The target is an acyltransferase from Agathobacter rectalis, possibly a single domain of it; enzymes of this class move acyl groups onto acceptor molecules. The binder is a 63-residue miniprotein.

Target sequence: MKINRHAIIHGGGEIRSPWNVVIGNSVIGVGAILDGRNGIEIEDDVVLATGVWIWTEEHDAEDPYFRVLDKGGKVIIKRHVWIGNRVVILPKITVNEGAVLAASSVVTKDCDSFTMYGGVPAKEIHKRNNQLKYSNVTKGVWPLY

Starting design: MDDPRKRTVTFRDLRTGEVSSLTLYDDNALVSAKAIEAFLELIANMLANGFEILRLRLERLRQ

Here is the predicted structure of the unmutated complex.
Amino acid sequence: MKINRHAIIHGGGEIRSPWNVVIGNSVIGVGAILDGRNGIEIEDDVVLATGVWIWTEEHDAEDPYFRVLDKGGKVIIKRHVWIGNRVVILPKITVNEGAVLAASSVVTKDCDSFTMYGGVPAKEIHKRNNQLKYSNVTKGVWPLY
Amino acid sequence: MDDPRKRTVTFRDLRTGEVSSLTLYDDNALVSAKAIEAFLELIANMLANGFEILRLRLERLRQ
Repeated sequence: MKINRHAIIHGGGEIRSPWNVVIGNSVIGVGAILDGRNGIEIEDDVVLATGVWIWTEEHDAEDPYFRVLDKGGKVIIKRHVWIGNRVVILPKITVNEGAVLAASSVVTKDCDSFTMYGGVPAKEIHKRNNQLKYSNVTKGVWPLY
Repeated sequence: MDDPRKRTVTFRDLRTGEVSSLTLYDDNALVSAKAIEAFLELIANMLANGFEILRLRLERLRQ
């Protein structure tokens, strides 16, 4: 596991296959499940709120014994993403820079930059202001967990 | 009986006094070098970021 020296990782959670998990200068909120079996990369300035689940392995629902048959894949969370409480992210998902995932969403497809998503399955709610300014005030000043 | 693939750290957040735990899980290897290194790296990160380690739980039976 590669962890940025300033990353904040709160408890109550679990990390599977931790050697496949890379965490930038970001905040991992309480109760997170990080399934690293097929890789997780979390870039800088990301906030996972409480109870976020990231899955990278999936059993094949069309298999009579529900075997793992190439359904899994890496999850990438790019910089300046906010993931709301109890969001679930499925395998093979990229959440692009500045996306926001509303609480209790289930993310089944890639998320566009600076776009807010919500629901089950998550759908675009609206585009964010892409002229956002990121100050030199460091992450961790305002915990969002 | 504890699962030998699990490594748990119990810690206090020195900013709030809150006690919590985090578990690392190794699906494919018992006591592998990379799993141990991941656990030690987590501990080092916590010590650097305002956590106090209270308990480490490794491959042991409950008493």

The site poses a mixed chemical problem. Near the target's N-terminus, Met1, Ile3, Ile8 and Ile9 offer greasy surface, but the loops between them also expose backbone groups that need hydrogen-bonding partners. Gly11, Gly12 and Gly13 offer almost no side chain to grip. The strand that follows, Glu14 to Arg16, carries opposite charges close together, and beyond it lie Pro18 and the broad aromatic face of Trp19.

The starting design meets this surface with two elements. Its second strand, Ser20 to Asp26, pairs backbone to backbone with target residues Gly12, Gly13, Ile15 and Ser17. Its first helix, from Lys34 to Asn49, lies over Trp19, Pro18 and the N-terminal residues. All structures and binding outcomes described here are computed predictions; none has been measured.

Each trial below is compared with the working design, the best found up to that point.

**Trial 1: Arg15, Asn49 and Phe51**

Serine in place of Arg15, glycine in place of Asn49 and valine in place of Phe51 are made together, and predicted affinity decreases sharply. The working design stays as it is. In it, the Asn49 side chain hydrogen-bonds to the backbone of target Arg5 and touches His6 and Ile8, Phe51 also covers Ile8, and Arg15 makes only marginal contact. The variant has no reliably modelled pose. Losing side-chain bulk and polarity together may be the cause, but the three effects cannot be separated.

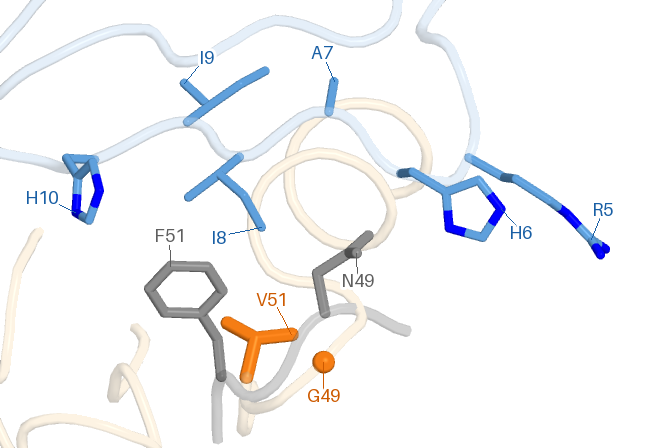
Glycine in place of Asn49 and valine in place of Phe51, near target residues Arg5 to His10; old side chains are gray, new ones orange and target residues blue. Here and below, any dashes link polar atoms that lie close in one sampled model; the discussion ignores those that don't recur across predictions.

**Trial 2: Ala38**

With glutamine in place of Ala38, predicted affinity decreases, and the replacement is dropped. Ala38 sits on the helix against target Met1 and Pro18. The model gives no dependable placement for the variant, so the new contacts cannot be read. The likely difficulty is size: glutamine is much longer than alanine at a closely packed point.

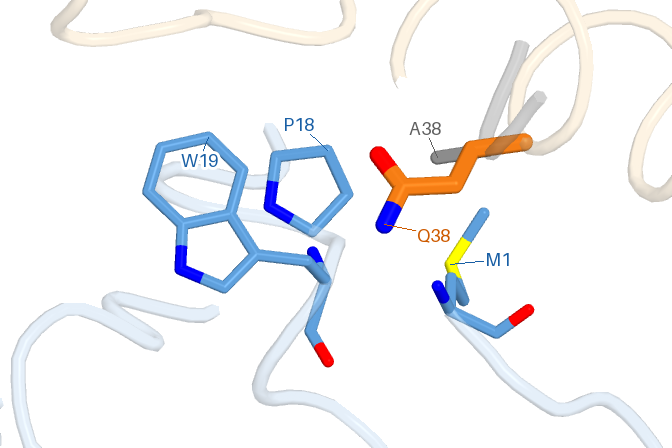
Glutamine in place of Ala38, beside target Met1, Pro18 and Trp19.

**Trial 3: Thr23**

Glycine in place of Thr23 gives a decrease in predicted affinity, and the working design is kept. Thr23 lies mid-strand, where its backbone hydrogen-bonds with the backbone of target Gly13 and Ile15. Glycine still has a backbone to offer, but it is more flexible and favors strands less, which may weaken the pairing. The variant's own pose is too uncertain to check this.

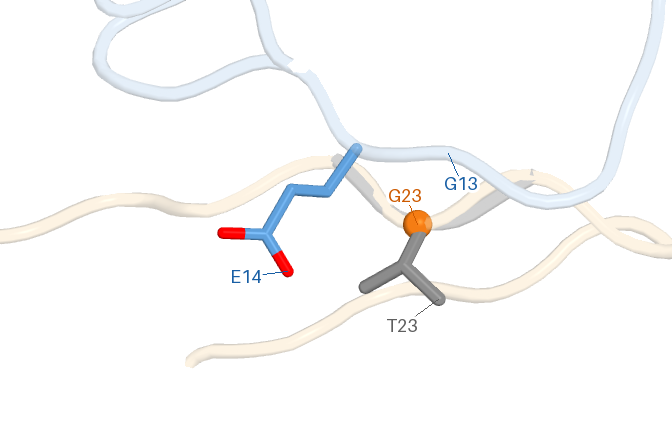
Glycine in place of Thr23, beside target Gly13 and Glu14.

**Trial 4: Leu42**

Tryptophan in place of Leu42 brings a large decrease in predicted affinity; the working design does not change. Leu42 is a helix residue resting on target Met1 and Ile3, a greasy match. Tryptophan is also largely nonpolar, so its much greater bulk is the more probable problem, although no trustworthy pose shows where the ring would go.

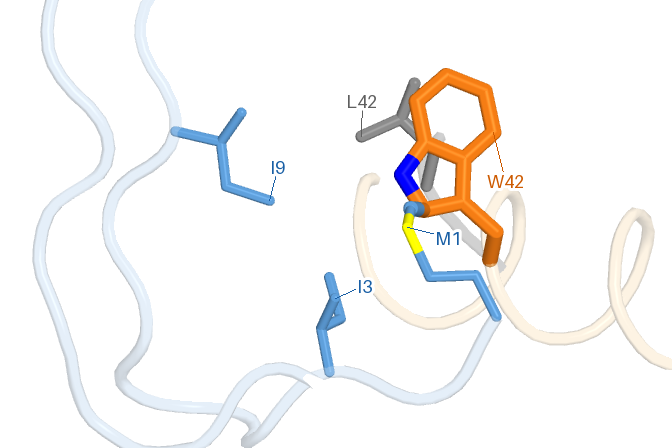
Tryptophan in place of Leu42, beside target Met1, Ile3 and Ile9.

**Trial 5: Asp13, Ser21 and Phe51**

Here glutamine in place of Asp13, histidine in place of Ser21 and serine in place of Phe51 are combined. Predicted affinity decreases, and none is carried forward. Asp13 only grazes target His10, Ser21 pairs through its backbone with Gly12, and Phe51 covers Ile8. Serine cannot replace the greasy surface of phenylalanine, which may contribute, but the trial does not isolate any of the three, and the modelled pose is unreliable.

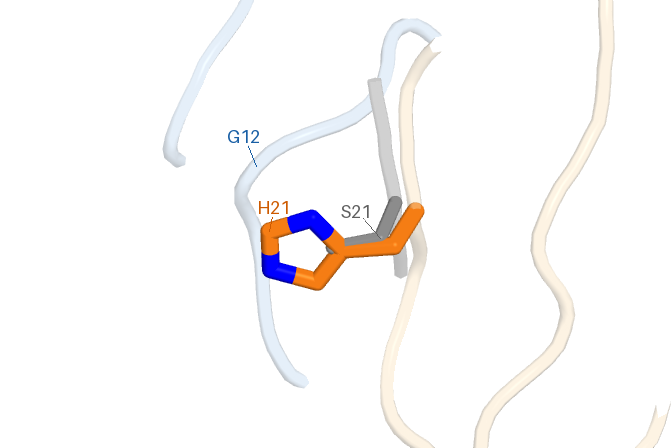
Histidine in place of Ser21, beside target Gly12.

**Trial 6: Val31**

Lysine in place of Val31 increases predicted affinity, and it enters the working design. Val31, in the loop before the helix, has no steady contact with the target. Lys31 lies against Trp19, and the neighboring Asn28 now reaches Trp19 too. In exchange, Asp27 loses its salt bridge with target Arg16. A plausible reading is that a longer side chain lets this loop cover more of the exposed indole.

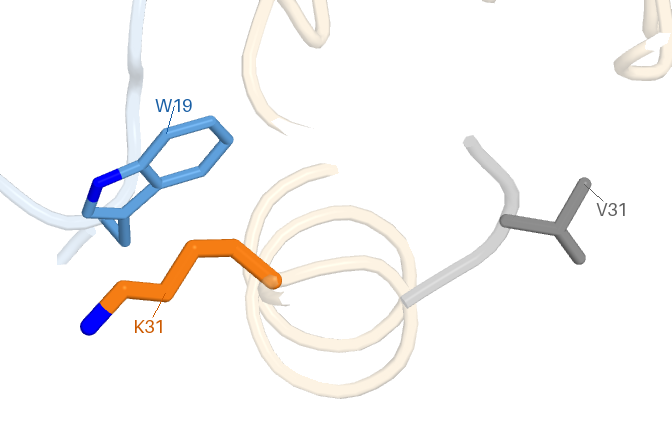
Lysine in place of Val31, beside target Trp19.

**Trial 7: Asn49**

When leucine takes the place of Asn49, predicted affinity decreases sharply, and asparagine is retained. This tests Asn49 alone. Its side chain hydrogen-bonds to the backbone of target Arg5 while touching His6 and Ile8. Leucine is similar in size but cannot form that bond, so lost polarity is the likely reason. No confident model of the variant exists to confirm it.

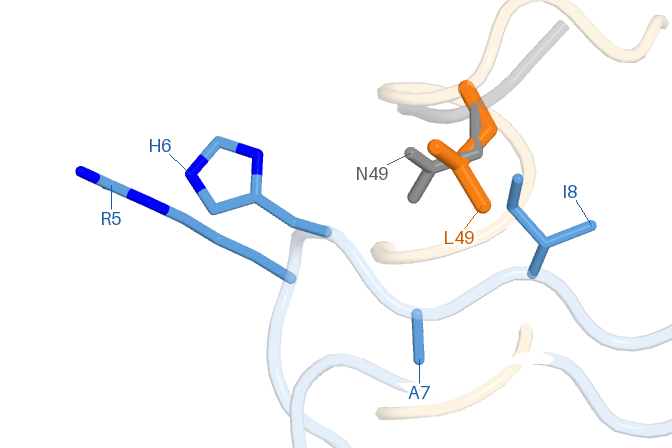
Leucine in place of Asn49, beside target Arg5, His6, Ala7 and Ile8.

**Trial 8: Glu41**

Aspartate in place of Glu41 leaves predicted affinity essentially unchanged, and the working design keeps glutamate. In the current model Glu41 rests against target Ile3 from the helix. The shorter Asp41 makes only fleeting contact with Met1 and Ile3. Charge is preserved and little contact is at stake, which fits the flat result.

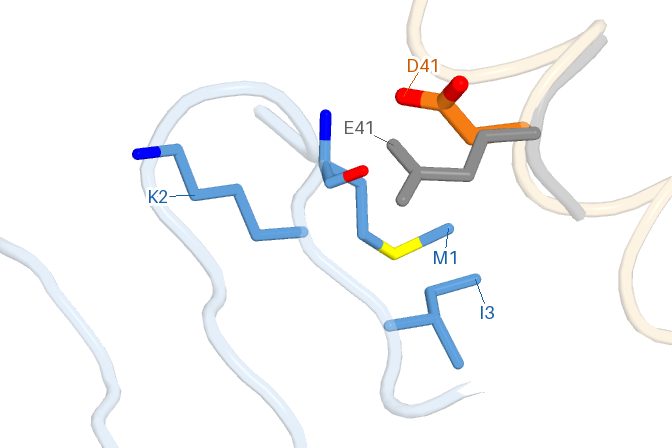
Aspartate in place of Glu41, beside target Met1, Lys2 and Ile3.

**Trial 9: Ala38**

Serine in place of Ala38 increases predicted affinity and joins the working design. Ser38 keeps the alanine's contacts with target Met1 and Pro18, and its side chain adds hydrogen bonds to the backbone of Met1 and Trp19. The inference is that this spot accepts a small polar group, whereas the longer glutamine of Trial 2 fits poorly.

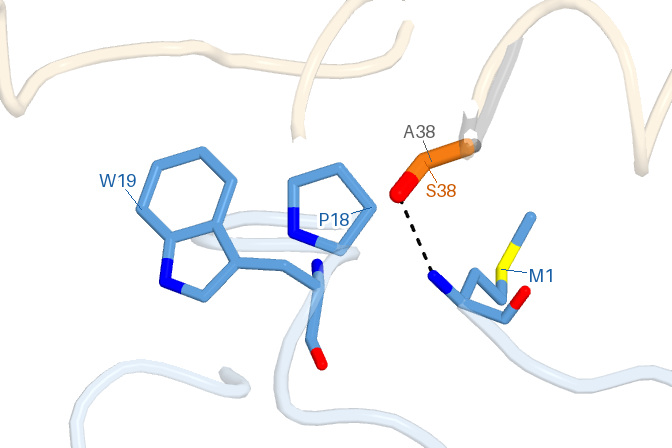
Serine in place of Ala38, beside target Met1, Pro18 and Trp19.

**Trial 10: Asp26 and Met46**

Asparagine in place of Asp26 and leucine in place of Met46 are made together. Predicted affinity increases, and both are carried forward. Residue 26, at the end of the strand, lies against target Trp19 before and after; residue 46, on the helix, only grazes Ile9 in both models. The shifts are elsewhere: Leu22 gains contact with Ile9, His10 and Gly11, while Leu42 lets go of Met1. Asparagine removes a negative charge beside the indole, which may help, but neither replacement can be credited separately.

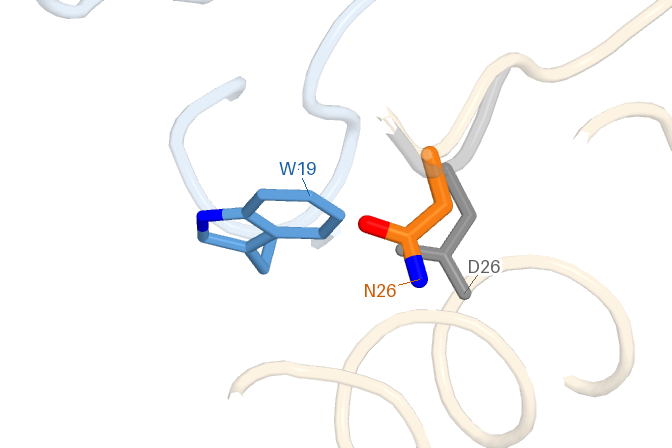
Asparagine in place of Asp26, beside target Trp19.

**Trial 11: Ser20 and Asn26**

Threonine in place of Ser20 and methionine in place of Asn26 together bring a large decrease in predicted affinity, so the working design stands. The contacts do not explain this. Thr20 still touches target Gly11 and adds a side-chain hydrogen bond to the backbone of Gly12; Met26 keeps Trp19 and adds Pro18. More contact, evidently, does not guarantee a better prediction, and the pair leaves open which replacement does the harm.

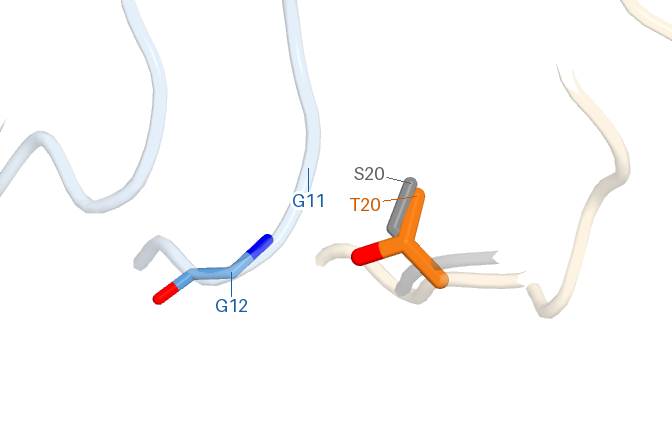
Threonine in place of Ser20, beside target Gly11 and Gly12.

**Trial 12: Lys31**

Glutamine in place of Lys31 leaves predicted affinity about where it was, and lysine remains. Both side chains lie against target Trp19. Since the uncharged glutamine does as well as lysine, positive charge seems not to be essential here; a long polar side chain over the indole appears to be enough.

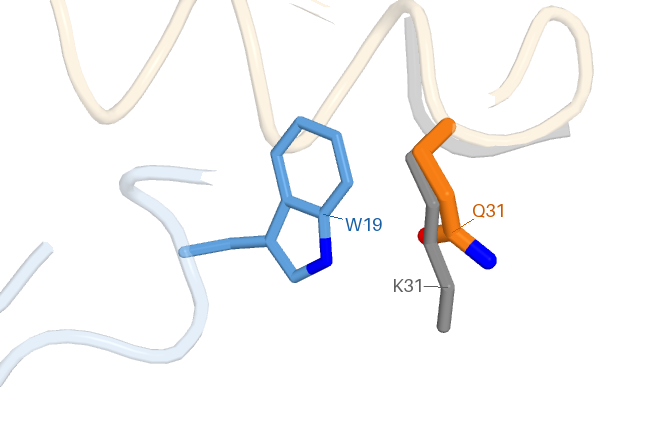
Glutamine in place of Lys31, beside target Trp19.

**Trial 13: Tyr25**

Aspartate in place of Tyr25 decreases predicted affinity, and tyrosine stays. Tyr25 lies on the strand, its side chain against target Glu14 and Arg16 and its backbone paired with Ile15 and Ser17. Asp25 keeps all of these, and Thr23 and Asp27 gain contacts with Glu14 and Arg37. However, it brings a negative charge close to that of Glu14, and this repulsion is a likely cost.

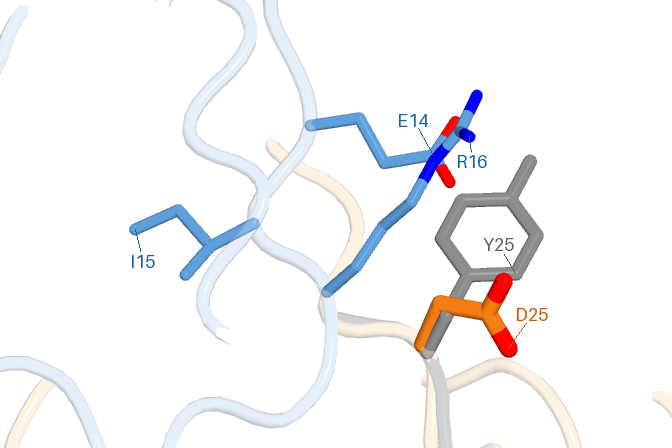
Aspartate in place of Tyr25, beside target Glu14, Ile15 and Arg16.

**Trial 14: Met1, Arg5 and Ala29**

Serine in place of the binder's Met1, glutamate in place of Arg5 and proline in place of Ala29 are introduced together. Predicted affinity increases, and all three enter the working design. None of these positions steadily touches the target, before or after, so the contacts do not account for the gain. An effect on the binder's own fold is possible but not shown, and the credit cannot be divided.

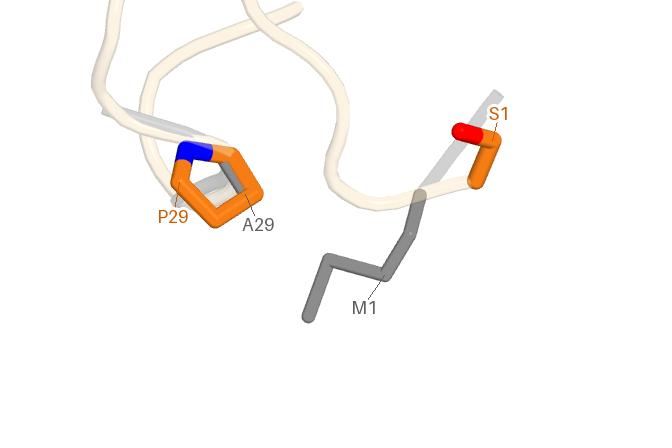
Serine in place of Met1 and proline in place of Ala29, with no target residue close enough to be drawn.

**Trial 15: Asn28, Leu58 and Arg60**

With aspartate in place of Asn28, valine in place of Leu58 and lysine in place of Arg60, predicted affinity is nearly unchanged, and the working design is left alone. Residue 28 touches target Trp19 from the loop as either asparagine or aspartate. Residues 58 and 60, on the third strand, have no steady target contact. The preserved contact fits the result, though opposing small effects could also cancel.

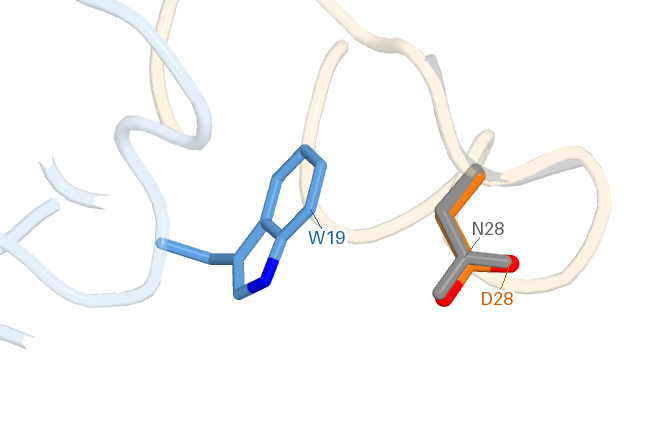
Aspartate in place of Asn28, beside target Trp19.

**Trial 16: Pro4, Phe39 and Leu58**

Valine in place of Pro4, glutamine in place of Phe39 and valine in place of Leu58 together increase predicted affinity, and all are carried forward. None of the three positions steadily contacts the target. The model even loses some contacts elsewhere: Ser20 with Gly11, Leu22 with His10, and Leu24 with Met1. The interface therefore offers no explanation, and the trial does not show which replacement matters.

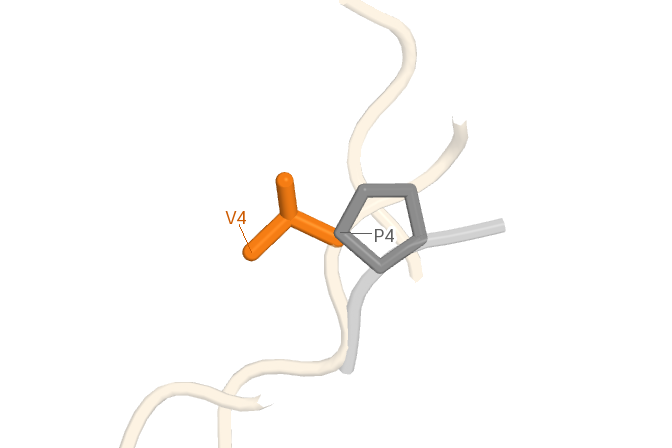
Valine in place of Pro4, with no target residue close enough to be drawn.

**Trial 17: Ser20 and Leu22**

Tyrosine in place of Ser20 and serine in place of Leu22 result in a large decrease in predicted affinity; neither is kept. Leu22 lies on the strand against target Ile9, Gly11 and Gly13. Ser22 loses Ile9 and only skims His10, Gly11 and Gly13, while Tyr20 settles on Gly11 and Leu24 regains Met1. Losing leucine's greasy surface probably hurts, but the added tyrosine may share the blame.

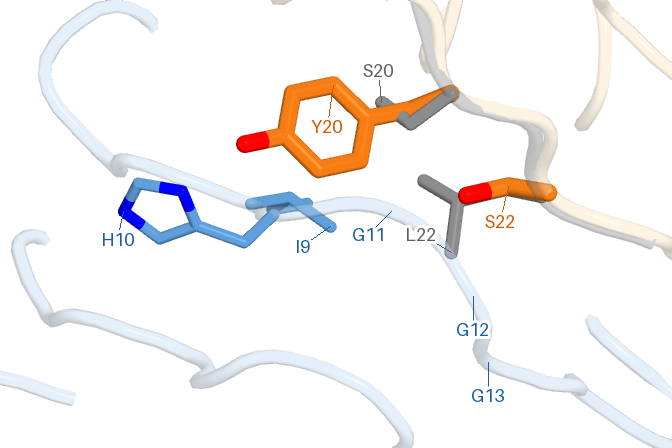
Serine in place of Leu22 and tyrosine in place of Ser20, beside target Ile9 to Gly13.

**Trial 18: Leu22, Ser38 and Asn45**

Phenylalanine in place of Leu22, tyrosine in place of Ser38 and methionine in place of Asn45 are combined, and predicted affinity decreases greatly. The working design is unchanged. Tyr38 spreads over Lys2, Ile3, Ile15, Pro18 and Val21 but gives up serine's bonds to the backbone of Met1 and Trp19. Met45 loses asparagine's bonds to the backbone of Asn4 and Ala7. These lost polar contacts may outweigh the added greasy ones, though the shares are unknown.

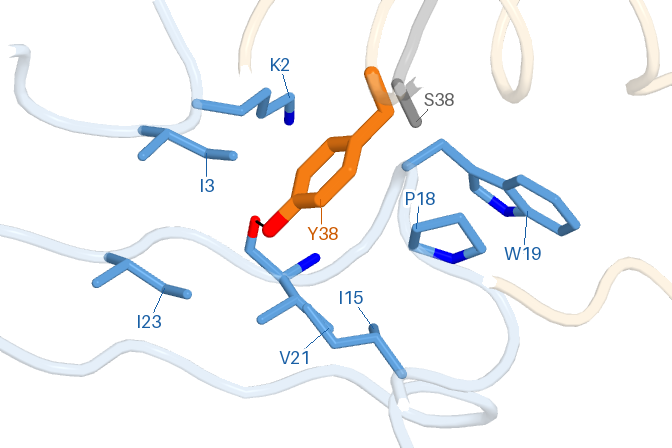
Tyrosine in place of Ser38, beside target Lys2, Ile3, Ile15, Pro18, Trp19, Val21 and Ile23.

**What this target wants from a binder**

The best design overall is the one that emerges from Trial 16, and its predicted affinity is far higher than that of the starting design.

Final design: SDDVEKRTVTFRDLRTGEVSSLTLYNDNPLKSAKAIESQLELIANLLANGFEILRLRVERLRQ

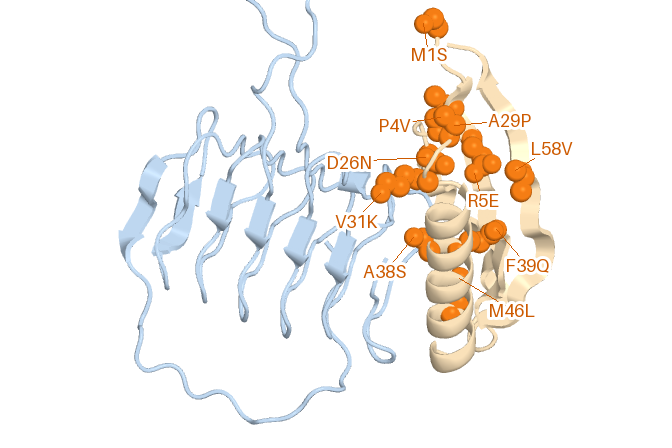
The whole final complex, with the target pale blue, the binder pale orange and the side chains that differ from the start as orange spheres.

The predictions favor a binder strand that pairs with the target's backbone from Gly12 to Ser17. Thr23 is best left as a strand-forming residue rather than glycine, and Tyr25 is preferred to an acid beside Glu14. At position 22, leucine suits the greasy and glycine surface around Ile9; serine and phenylalanine both appear only in losing combinations, so the case against each is suggestive.

On the helix, position 38 calls for something small, and serine, which can bond to the target's backbone, is favored over alanine and glutamine. Leu42 should stay a moderate greasy residue over Ile3, not tryptophan. Asn49 needs its polar side chain for the backbone near Arg5, as the leucine trial shows most directly. Asn45 appears to play a similar role, but it is tested only in company.

Around Trp19, a long polar side chain at position 31 is favored, with lysine and glutamine about equal. Asparagine at 26 accompanies a gain, though not alone. Some of the gains come with replacements away from the interface, which the contacts leave unexplained. The broad caution is against adding bulk or greasy contact at the cost of backbone hydrogen bonds, or placing negative charge beside Glu14.